# Substitutions in an antibody Fv against ribosomal protein uL23

The target was large ribosomal subunit protein uL23 from *Latilactobacillus sakei* subsp. *sakei*.

Target sequence: MEARDVILRPVVTESSMAAMDDKKYTFDVDVRANKTQVRYAIEEIFGVNVKNVNIMNVRGKLKRQGRYAGYTKKRRKAIVTLTADSKEIKIFED

Starting Fv, with VH and VL each numbered sequentially: VH: QVQLVQSGAEVKKPGASVKVSCKASGYVFTFYLINWVRQAPGQGLEWMGEIQPYDGDTYYDEKFQGRVTMTRDTSISTAYMELSRLRSDDTAVYYCARSRGSRRSSMDYWGQGTTVTVSS VL: DIQMTQSPSFLSASVGDRVTITCRASQSISIYLAWYQQKPEKAPKRLILKASKLAAGVPSRFSGSGSGTEFTLTISSLQPEDFATYYCQQYYEHPKTFGQGTKLEIK

The predicted pose of the binder on its target:
Amino acid sequence: MEARDVILRPVVTESSMAAMDDKKYTFDVDVRANKTQVRYAIEEIFGVNVKNVNIMNVRGKLKRQGRYAGYTKKRRKAIVTLTADSKEIKIFED
Amino acid sequence: QVQLVQSGAEVKKPGASVKVSCKASGYVFTFYLINWVRQAPGQGLEWMGEIQPYDGDTYYDEKFQGRVTMTRDTSISTAYMELSRLRSDDTAVYYCARSRGSRRSSMDYWGQGTTVTVSS
Amino acid sequence: DIQMTQSPSFLSASVGDRVTITCRASQSISIYLAWYQQKPEKAPKRLILKASKLAAGVPSRFSGSGSGTEFTLTISSLQPEDFATYYCQQYYEHPKTFGQGTKLEIK
Repeated sequence: MEARDVILRPVVTESSMAAMDDKKYTFDVDVRANKTQVRYAIEEIFGVNVKNVNIMNVRGKLKRQGRYAGYTKKRRKAIVTLTADSKEIKIFED
Repeated sequence: QVQLVQSGAEVKKPGASVKVSCKASGYVFTFYLINWVRQAPGQGLEWMGEIQPYDGDTYYDEKFQGRVTMTRDTSISTAYMELSRLRSDDTAVYYCARSRGSRRSSMDYWGQGTTVTVSS
Repeated sequence: DIQMTQSPSFLSASVGDRVTITCRASQSISIYLAWYQQKPEKAPKRLILKASKLAAGVPSRFSGSGSGTEFTLTISSLQPEDFATYYCQQYYEHPKTFGQGTKLEIK
């Protein structure tokens, strides 16, 4: 699985932004991705040094669009912690 | 280096459609939003909408709803803006601009602009 | 929609002058305001983000301040290359709206 097939998009919320002070970065990842795949993909894409990866499965949410309602797709998120001497991942902040 | 290169100038008649392309390079295309902004001659900037290239999700300004379609082809890192039922007041320069993946992000890199002229 | 009103619409000043342009939002936008510079026949260039943060590569004579509904862009010592039109933009919520622009002419 190619690195950009593993790492889908950055997750940018107030909590994920605050976590960056601790060198933690949050991404949506492929639902089949494991910690090792995420680690290698992040290191390949960004040229950074990963300390650890925590993975979470996120349940779909009820969503309405016009007259339709349904649950959003199940998502897999990864919180990637960088080593102290790693450079930053700069795509998150404006 | 980050670059957005837009398609060339277009001349259209009222009632036609135009589709402007914006090819991105120097960054991971699916990690950032693409905004579309237009500027009529002698006028200010007008935000038209945005697309999230990963899943194709869009938000359009209400004034363009029903006439604008924003799409992308991730295999060639290219975003598109199509405006239909053109009228003379759609004459403008159309820009694509990148912003970070947050809805609360400003536009850091801009395309060179595409002039669209609508005349009978 | 959040309306953005710039003042003045026109400004004429001399090289070396301190120039201030204001931008007012119709409701609070916190700090989510950017300033752009546009020269004739060119795409806009971001100068300031988050009301006061200088964008990379922008000369330090540019600065921004404000929060909530009132914002300013200041050029501390005007240079000939600063002839341009300046736009504020809110990005607190959709649609992301621009001010009407301020055209700065150098005497």

All structures and outcomes below were predicted by computation, not measured.

## VH CDR-H2 and CDR-H1

VH Y54W enlarged a CDR-H2 ring that lay against target L8 and R9. Introduced into the template (the best design so far), it produced no net change in predicted binding and was not kept. W54 contacted only R9, so the larger ring apparently added nothing.

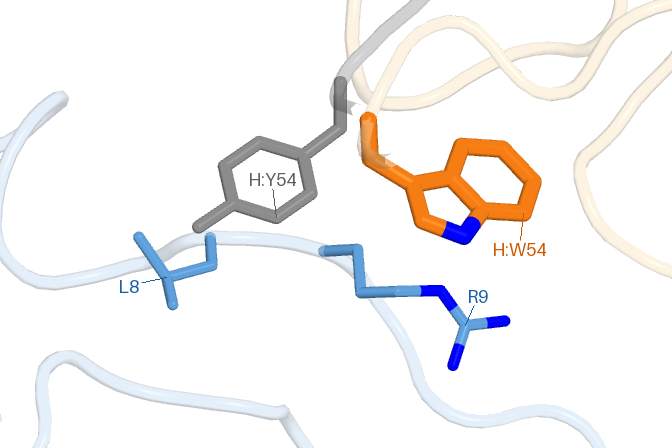
VH Y54W beside target L8 and R9, with the old side chain gray, the new one orange and target residues blue. Only one of the repeated predictions is pictured each time, with dashes for its possible hydrogen bonds; a bond that most other predictions lack is treated as absent in the text.

VH T30V altered a CDR-H1 residue that grazed target L8 and R9. The change seemed to hurt predicted binding. The variant could not be placed reliably, but since valine resembles threonine in shape, the missing hydroxyl may have mattered.

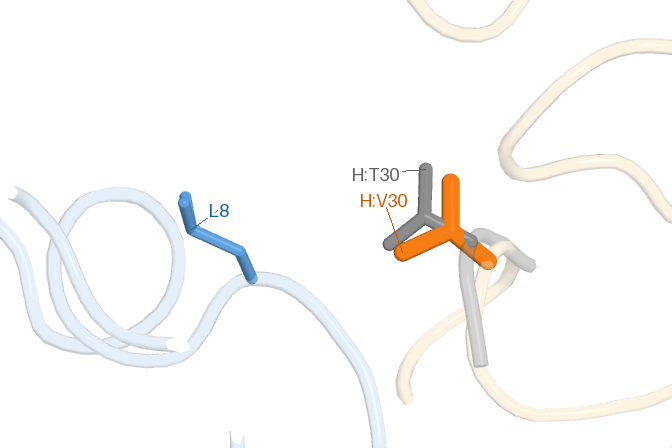
VH T30V near target L8.

## CDR-H3 and the surrounding loops

VH S105H with VL Y91E replaced a CDR-H3 serine resting against target D94 and a CDR-L3 tyrosine hydrogen-bonded to it. Introducing the pair lowered predicted affinity. No dependable pose emerged, though glutamate may have repelled the acidic D94.

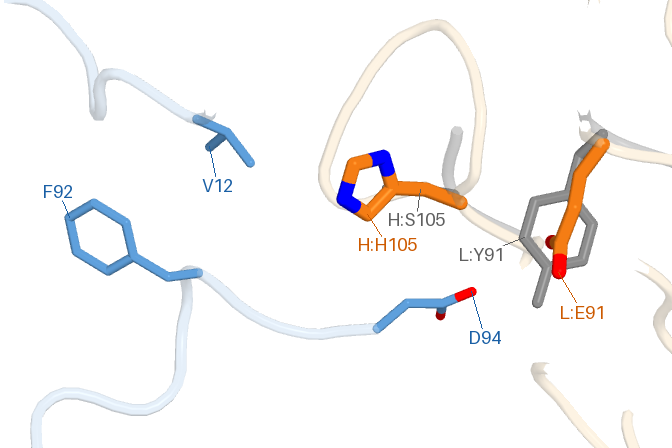
VH S105H and VL Y91E, overlaid on the template's pose, with target V12, F92 and D94.

VH T30F/Y32I changed two CDR-H1 residues: T30, marginally touching target L8 and R9, and Y32, seated against target I91. In predicted binding, the advantage went to the template. With the geometry uncertain, neither substitution could be singled out.

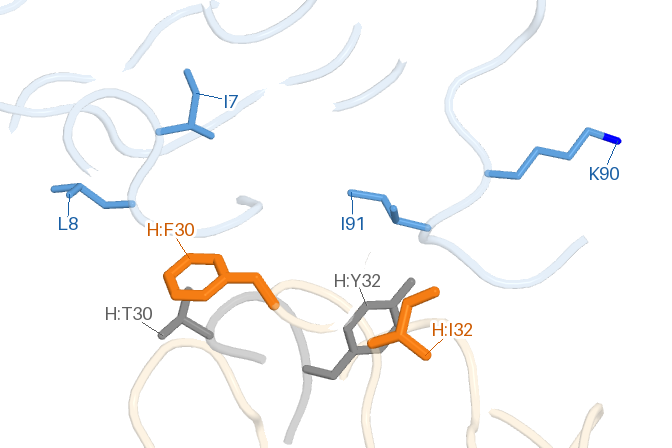
VH T30F/Y32I with target I7, L8, K90 and I91.

VH R100Y/S106G came next. In CDR-H3, R100 had hydrogen-bonded to the backbone of target K90, I91 and E93, and S106 to target D94. The predicted outcome was a decline in binding. The new contacts were unresolved; losing the serine hydroxyl or accommodating a rigid ring could have contributed.

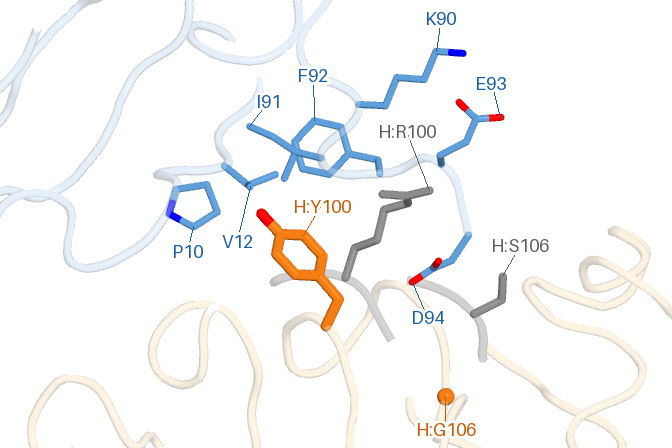
VH R100Y/S106G with target K90, I91, E93 and D94.

VH D55T/S105Y with VL K50E replaced a CDR-H2 aspartate salt-bridged to target R9 and two residues lying against target D94. The combination was predicted to be detrimental to binding. Although the pose was unreliable, removing an acid near R9 and adding one near D94 plausibly worsened the charge match.

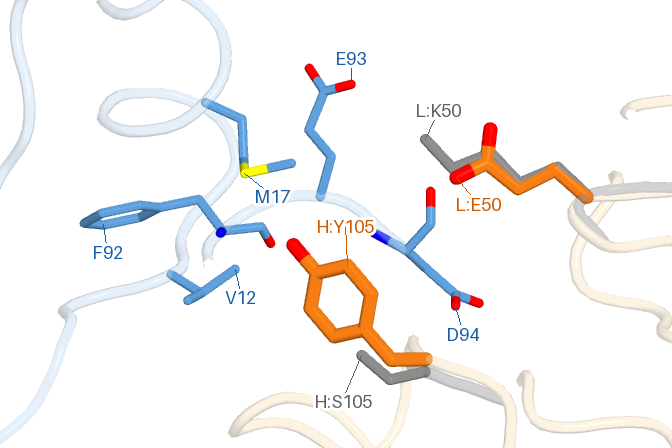
VH S105Y and VL K50E, overlaid on the template's pose, with target F92, E93 and D94.

VH R100K/S105R with VL K50E exchanged the arginine bonded to the target backbone and the same two neighbors of target D94. These substitutions produced a loss in predicted binding, leaving the starting design as the template. No trustworthy pose was obtained, but charge reversal at VL 50 in CDR-L2 was again a possible cause.

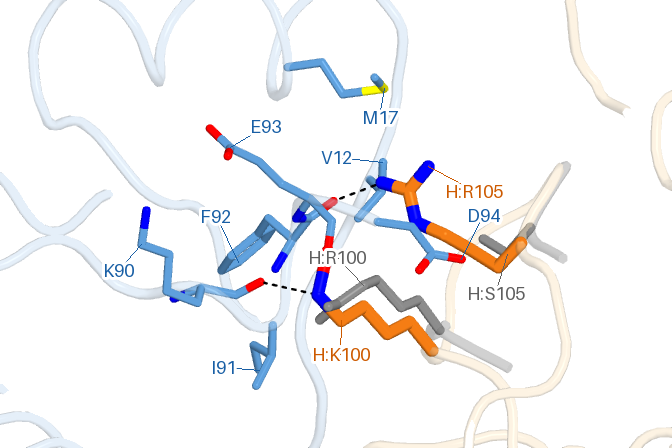
VH R100K/S105R with target K90, I91, F92, E93 and D94.

## The faces around target R9 and F92

VH D55Y/G101V replaced the salt-bridge partner of target R9 and a CDR-H3 glycine that skimmed target V12. The change seemed to help predicted binding, and this variant became the template. Y55 lay against target R9, D28 and R75 and hydrogen-bonded to D28, while V101 met target P10, V12 and F92. Hydrogen bonds also appeared from VH T30 to the target L8 backbone and between the backbones of VH S102 and target F92. Tyrosine suits such a site because its ring can lie along arginines while its hydroxyl reaches an acid. Broader packing probably outweighed the lost salt bridge, although neither substitution was tested alone.

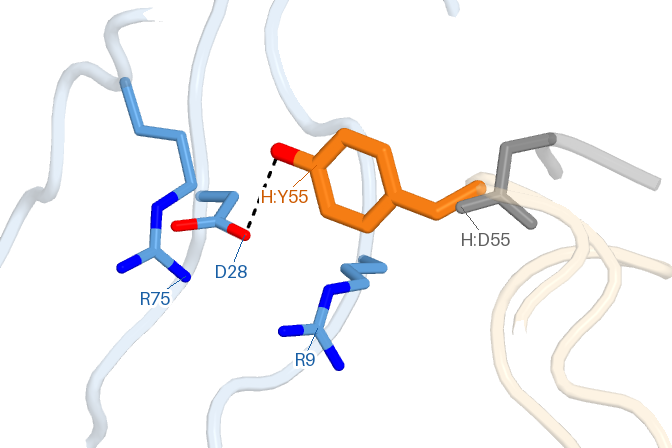
VH D55Y with target R9, D28 and R75.

VH F31I with VL K50Y replaced a CDR-H1 ring nestled among target I7, R9, P10, F46 and I91, and a lysine hydrogen-bonded to the target D94 backbone. Introducing both sharply lowered predicted affinity. The variant's placement was uncertain. Isoleucine may have underfilled the largely hydrophobic patch, and tyrosine lacked the charge that complemented D94.

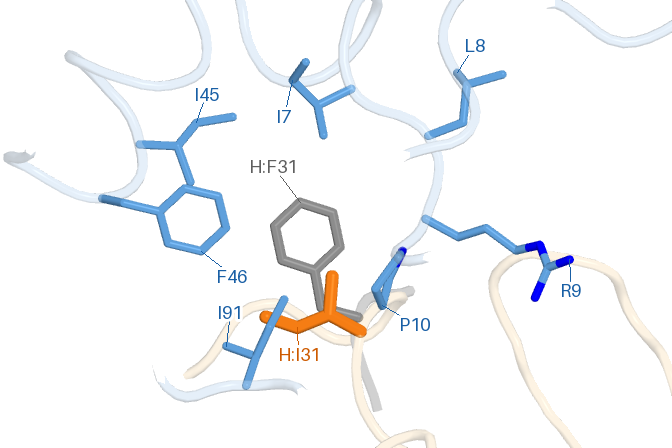
VH F31I, overlaid on the template's pose, with target I7, L8, R9, P10, I45, F46 and I91.

VH S105R alone changed a serine that only brushed target F92, E93 and D94. The binding prediction favored the template by a wide margin. No reliable contacts were available to explain this, but arginine may have been too bulky here despite the nearby acids.

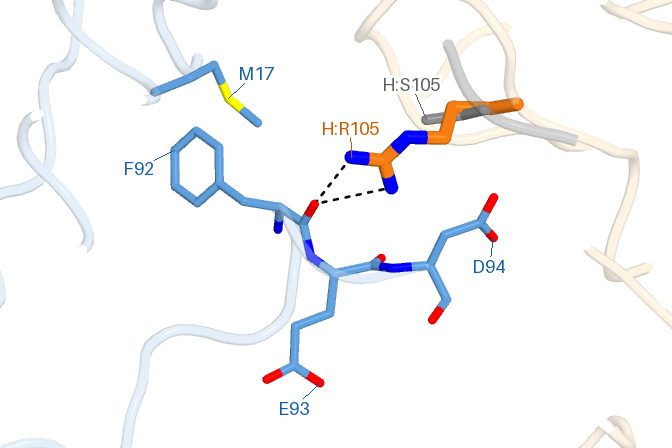
VH S105R with target M17, F92, E93 and D94.

VH Q52E/R100A/V101A spanned CDR-H2 and CDR-H3. Q52 had scarcely reached target R9, R100 had hydrogen-bonded to the backbone of target K90 and E93, and V101 had rested on target P10, V12 and F92. The predicted outcome was a large improvement in binding, and all three substitutions were carried forward. E52 formed a salt bridge with target R9, whereas both alanines made only light contact. VH S102 and VL K50 lost their hydrogen bonds to the target backbone, while VH F31 gained contact with target L8, and VH S105 and VL Y91 packed against target D94. Restoring an acidic partner for R9 and slimming CDR-H3 may both have helped, but their shares could not be separated.

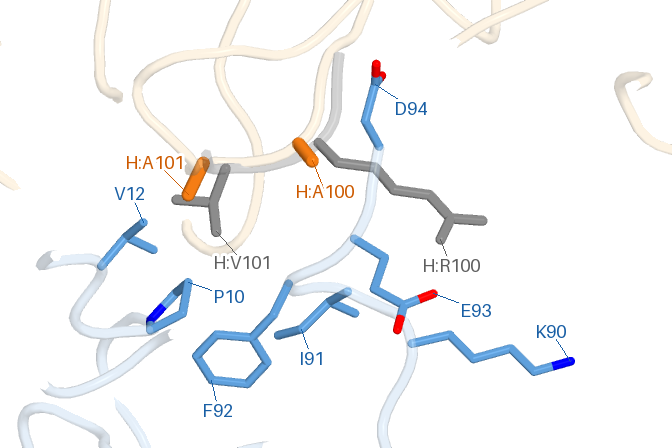
VH R100A/V101A with target P10, V12, K90, I91, F92 and E93.

## The CDR-H3 tip and the target's terminal segments

VH S102R/R104F/S105G altered the CDR-H3 tip, where S102 grazed target V12 and F92, R104 grazed target D94, and S105 sat against D94. The set was predicted to be strongly detrimental to binding. R102 contacted V12 and hydrogen-bonded to the F92 backbone, while F104 and G105 hardly reached D94. The added contacts evidently did not compensate, perhaps because the loop's preferred shape changed or its hold on D94 loosened.

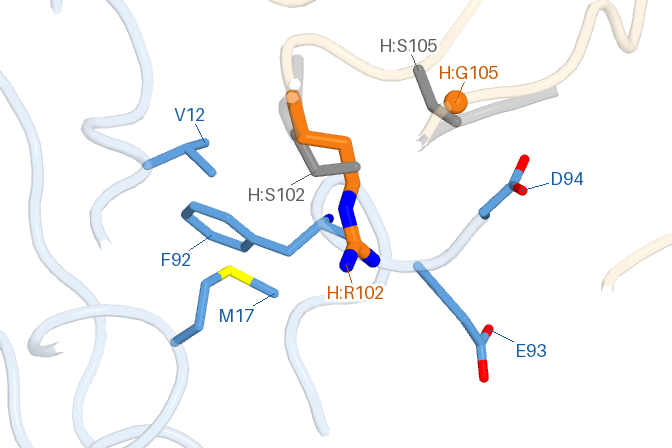
VH S102R/S105G with target V12, F92, E93 and D94.

VH S102G removed only the side chain that grazed target V12 and F92. It produced a gain in predicted binding and entered the template. G102 itself made little contact, but VH A100 now met target F92, VH S106 switched its hydrogen bonds from target D94 to E93, and VH S105 no longer rested on D94. Glycine's backbone freedom probably allowed the loop and the target's tail to settle differently.

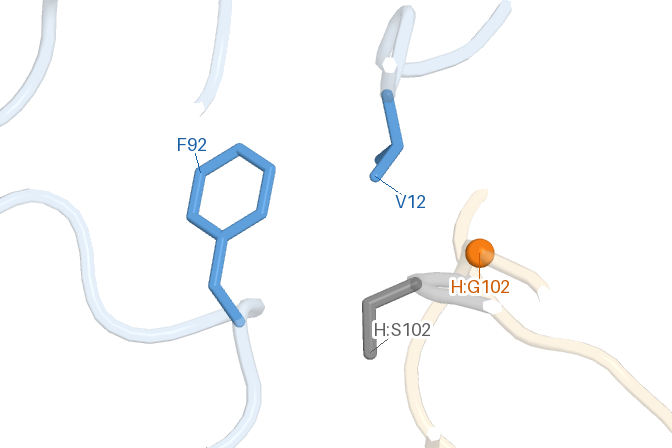
VH S102G with target V12 and F92.

VH T30I/Y32N/Y54R replaced the threonine hydrogen-bonded to the target L8 backbone, the tyrosine on target I91 and the tyrosine on target L8 and R9. Introducing them greatly lowered predicted affinity. R54 touched L8 and hydrogen-bonded to the backbone of target R4, I7 and L8, but I30 and N32 made only glancing contact. VH V28 and F31 lost packing against target R4 and L8, respectively, and VH Y55 lost its bond to target D28. These scattered losses likely outweighed the new hydrogen bonds.

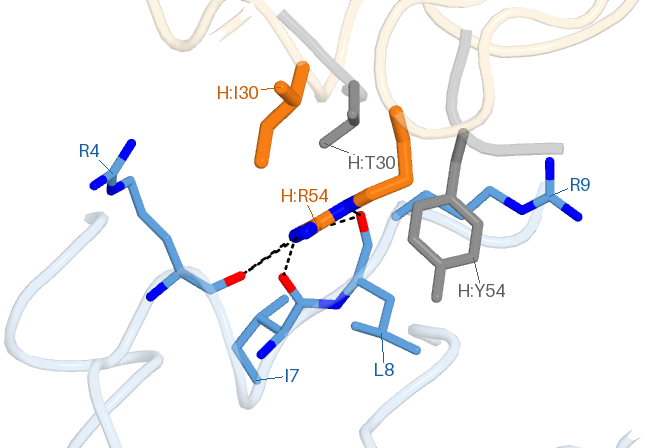
VH T30I/Y54R with target R4, I7, L8 and R9.

VH S105I/S106G changed one serine that brushed target E93 and another that hydrogen-bonded to it through both backbone and side chain. In predicted binding, the template held a large advantage. I105 lay against target D94, G106 lacked the bonds to E93, and VH A100 lost its packing against target F92 and E93. The salt bridge from framework residue VL R46 moved from E93 to D94, suggesting that the network holding E93 had come apart.

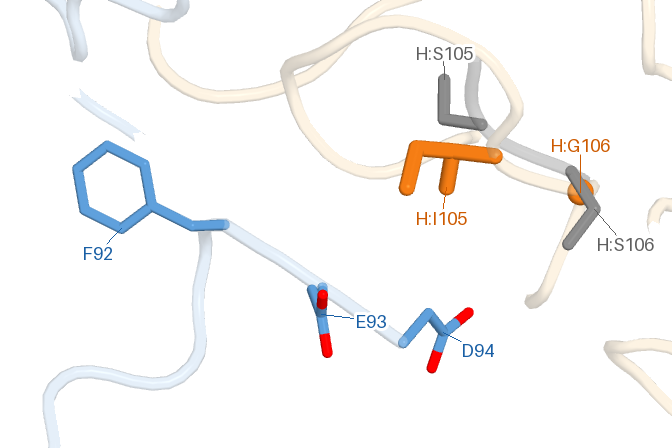
VH S105I/S106G with target F92, E93 and D94.

## The interface as a whole

The best design carried VH Q52E/D55Y/R100A/G101A/S102G. Its interface was modelled with confidence, and it was predicted to bind far better than the starting Fv.

Final sequence: VH: QVQLVQSGAEVKKPGASVKVSCKASGYVFTFYLINWVRQAPGQGLEWMGEIEPYYGDTYYDEKFQGRVTMTRDTSISTAYMELSRLRSDDTAVYYCARSAAGRRSSMDYWGQGTTVTVSS VL: DIQMTQSPSFLSASVGDRVTITCRASQSISIYLAWYQQKPEKAPKRLILKASKLAAGVPSRFSGSGSGTEFTLTISSLQPEDFATYYCQQYYEHPKTFGQGTKLEIK

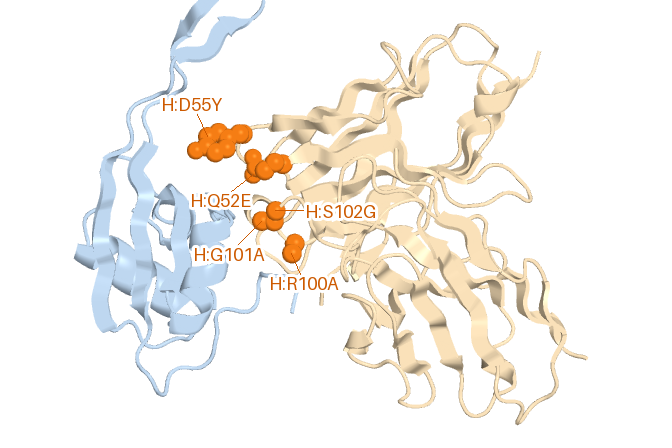
The final complex, with the target pale blue, the binder pale orange and side chains differing from the start as orange spheres.

Around target R9, the predictions favored an acid at VH 52 together with tyrosines at VH 54 and 55, the latter also reaching target D28 and R75; tryptophan at VH 54 offered no advantage. In CDR-H1, they favored aromatic F31 in the hydrophobic patch of target I7, P10, F46 and I91, aromatic Y32 against I91, and the T30 hydroxyl near the target L8 backbone.

At the target's acidic tail, they favored small residues at VH 100 to 102 and serines at VH 105 and 106. Hydrogen-bond donors and positive charges completed this site: VH S106, VL R46 and VL Y91 held target E93, while VL K50 and K53 met target D94.

The predictions disfavored bulk at VH 105, hydrophobic replacements for VH T30, glycine at VH 106 and acids at VL 50 or 91. Most of these preferences were inferred from combined substitutions; only VH Y54W, T30V, S105R and S102G were tested alone.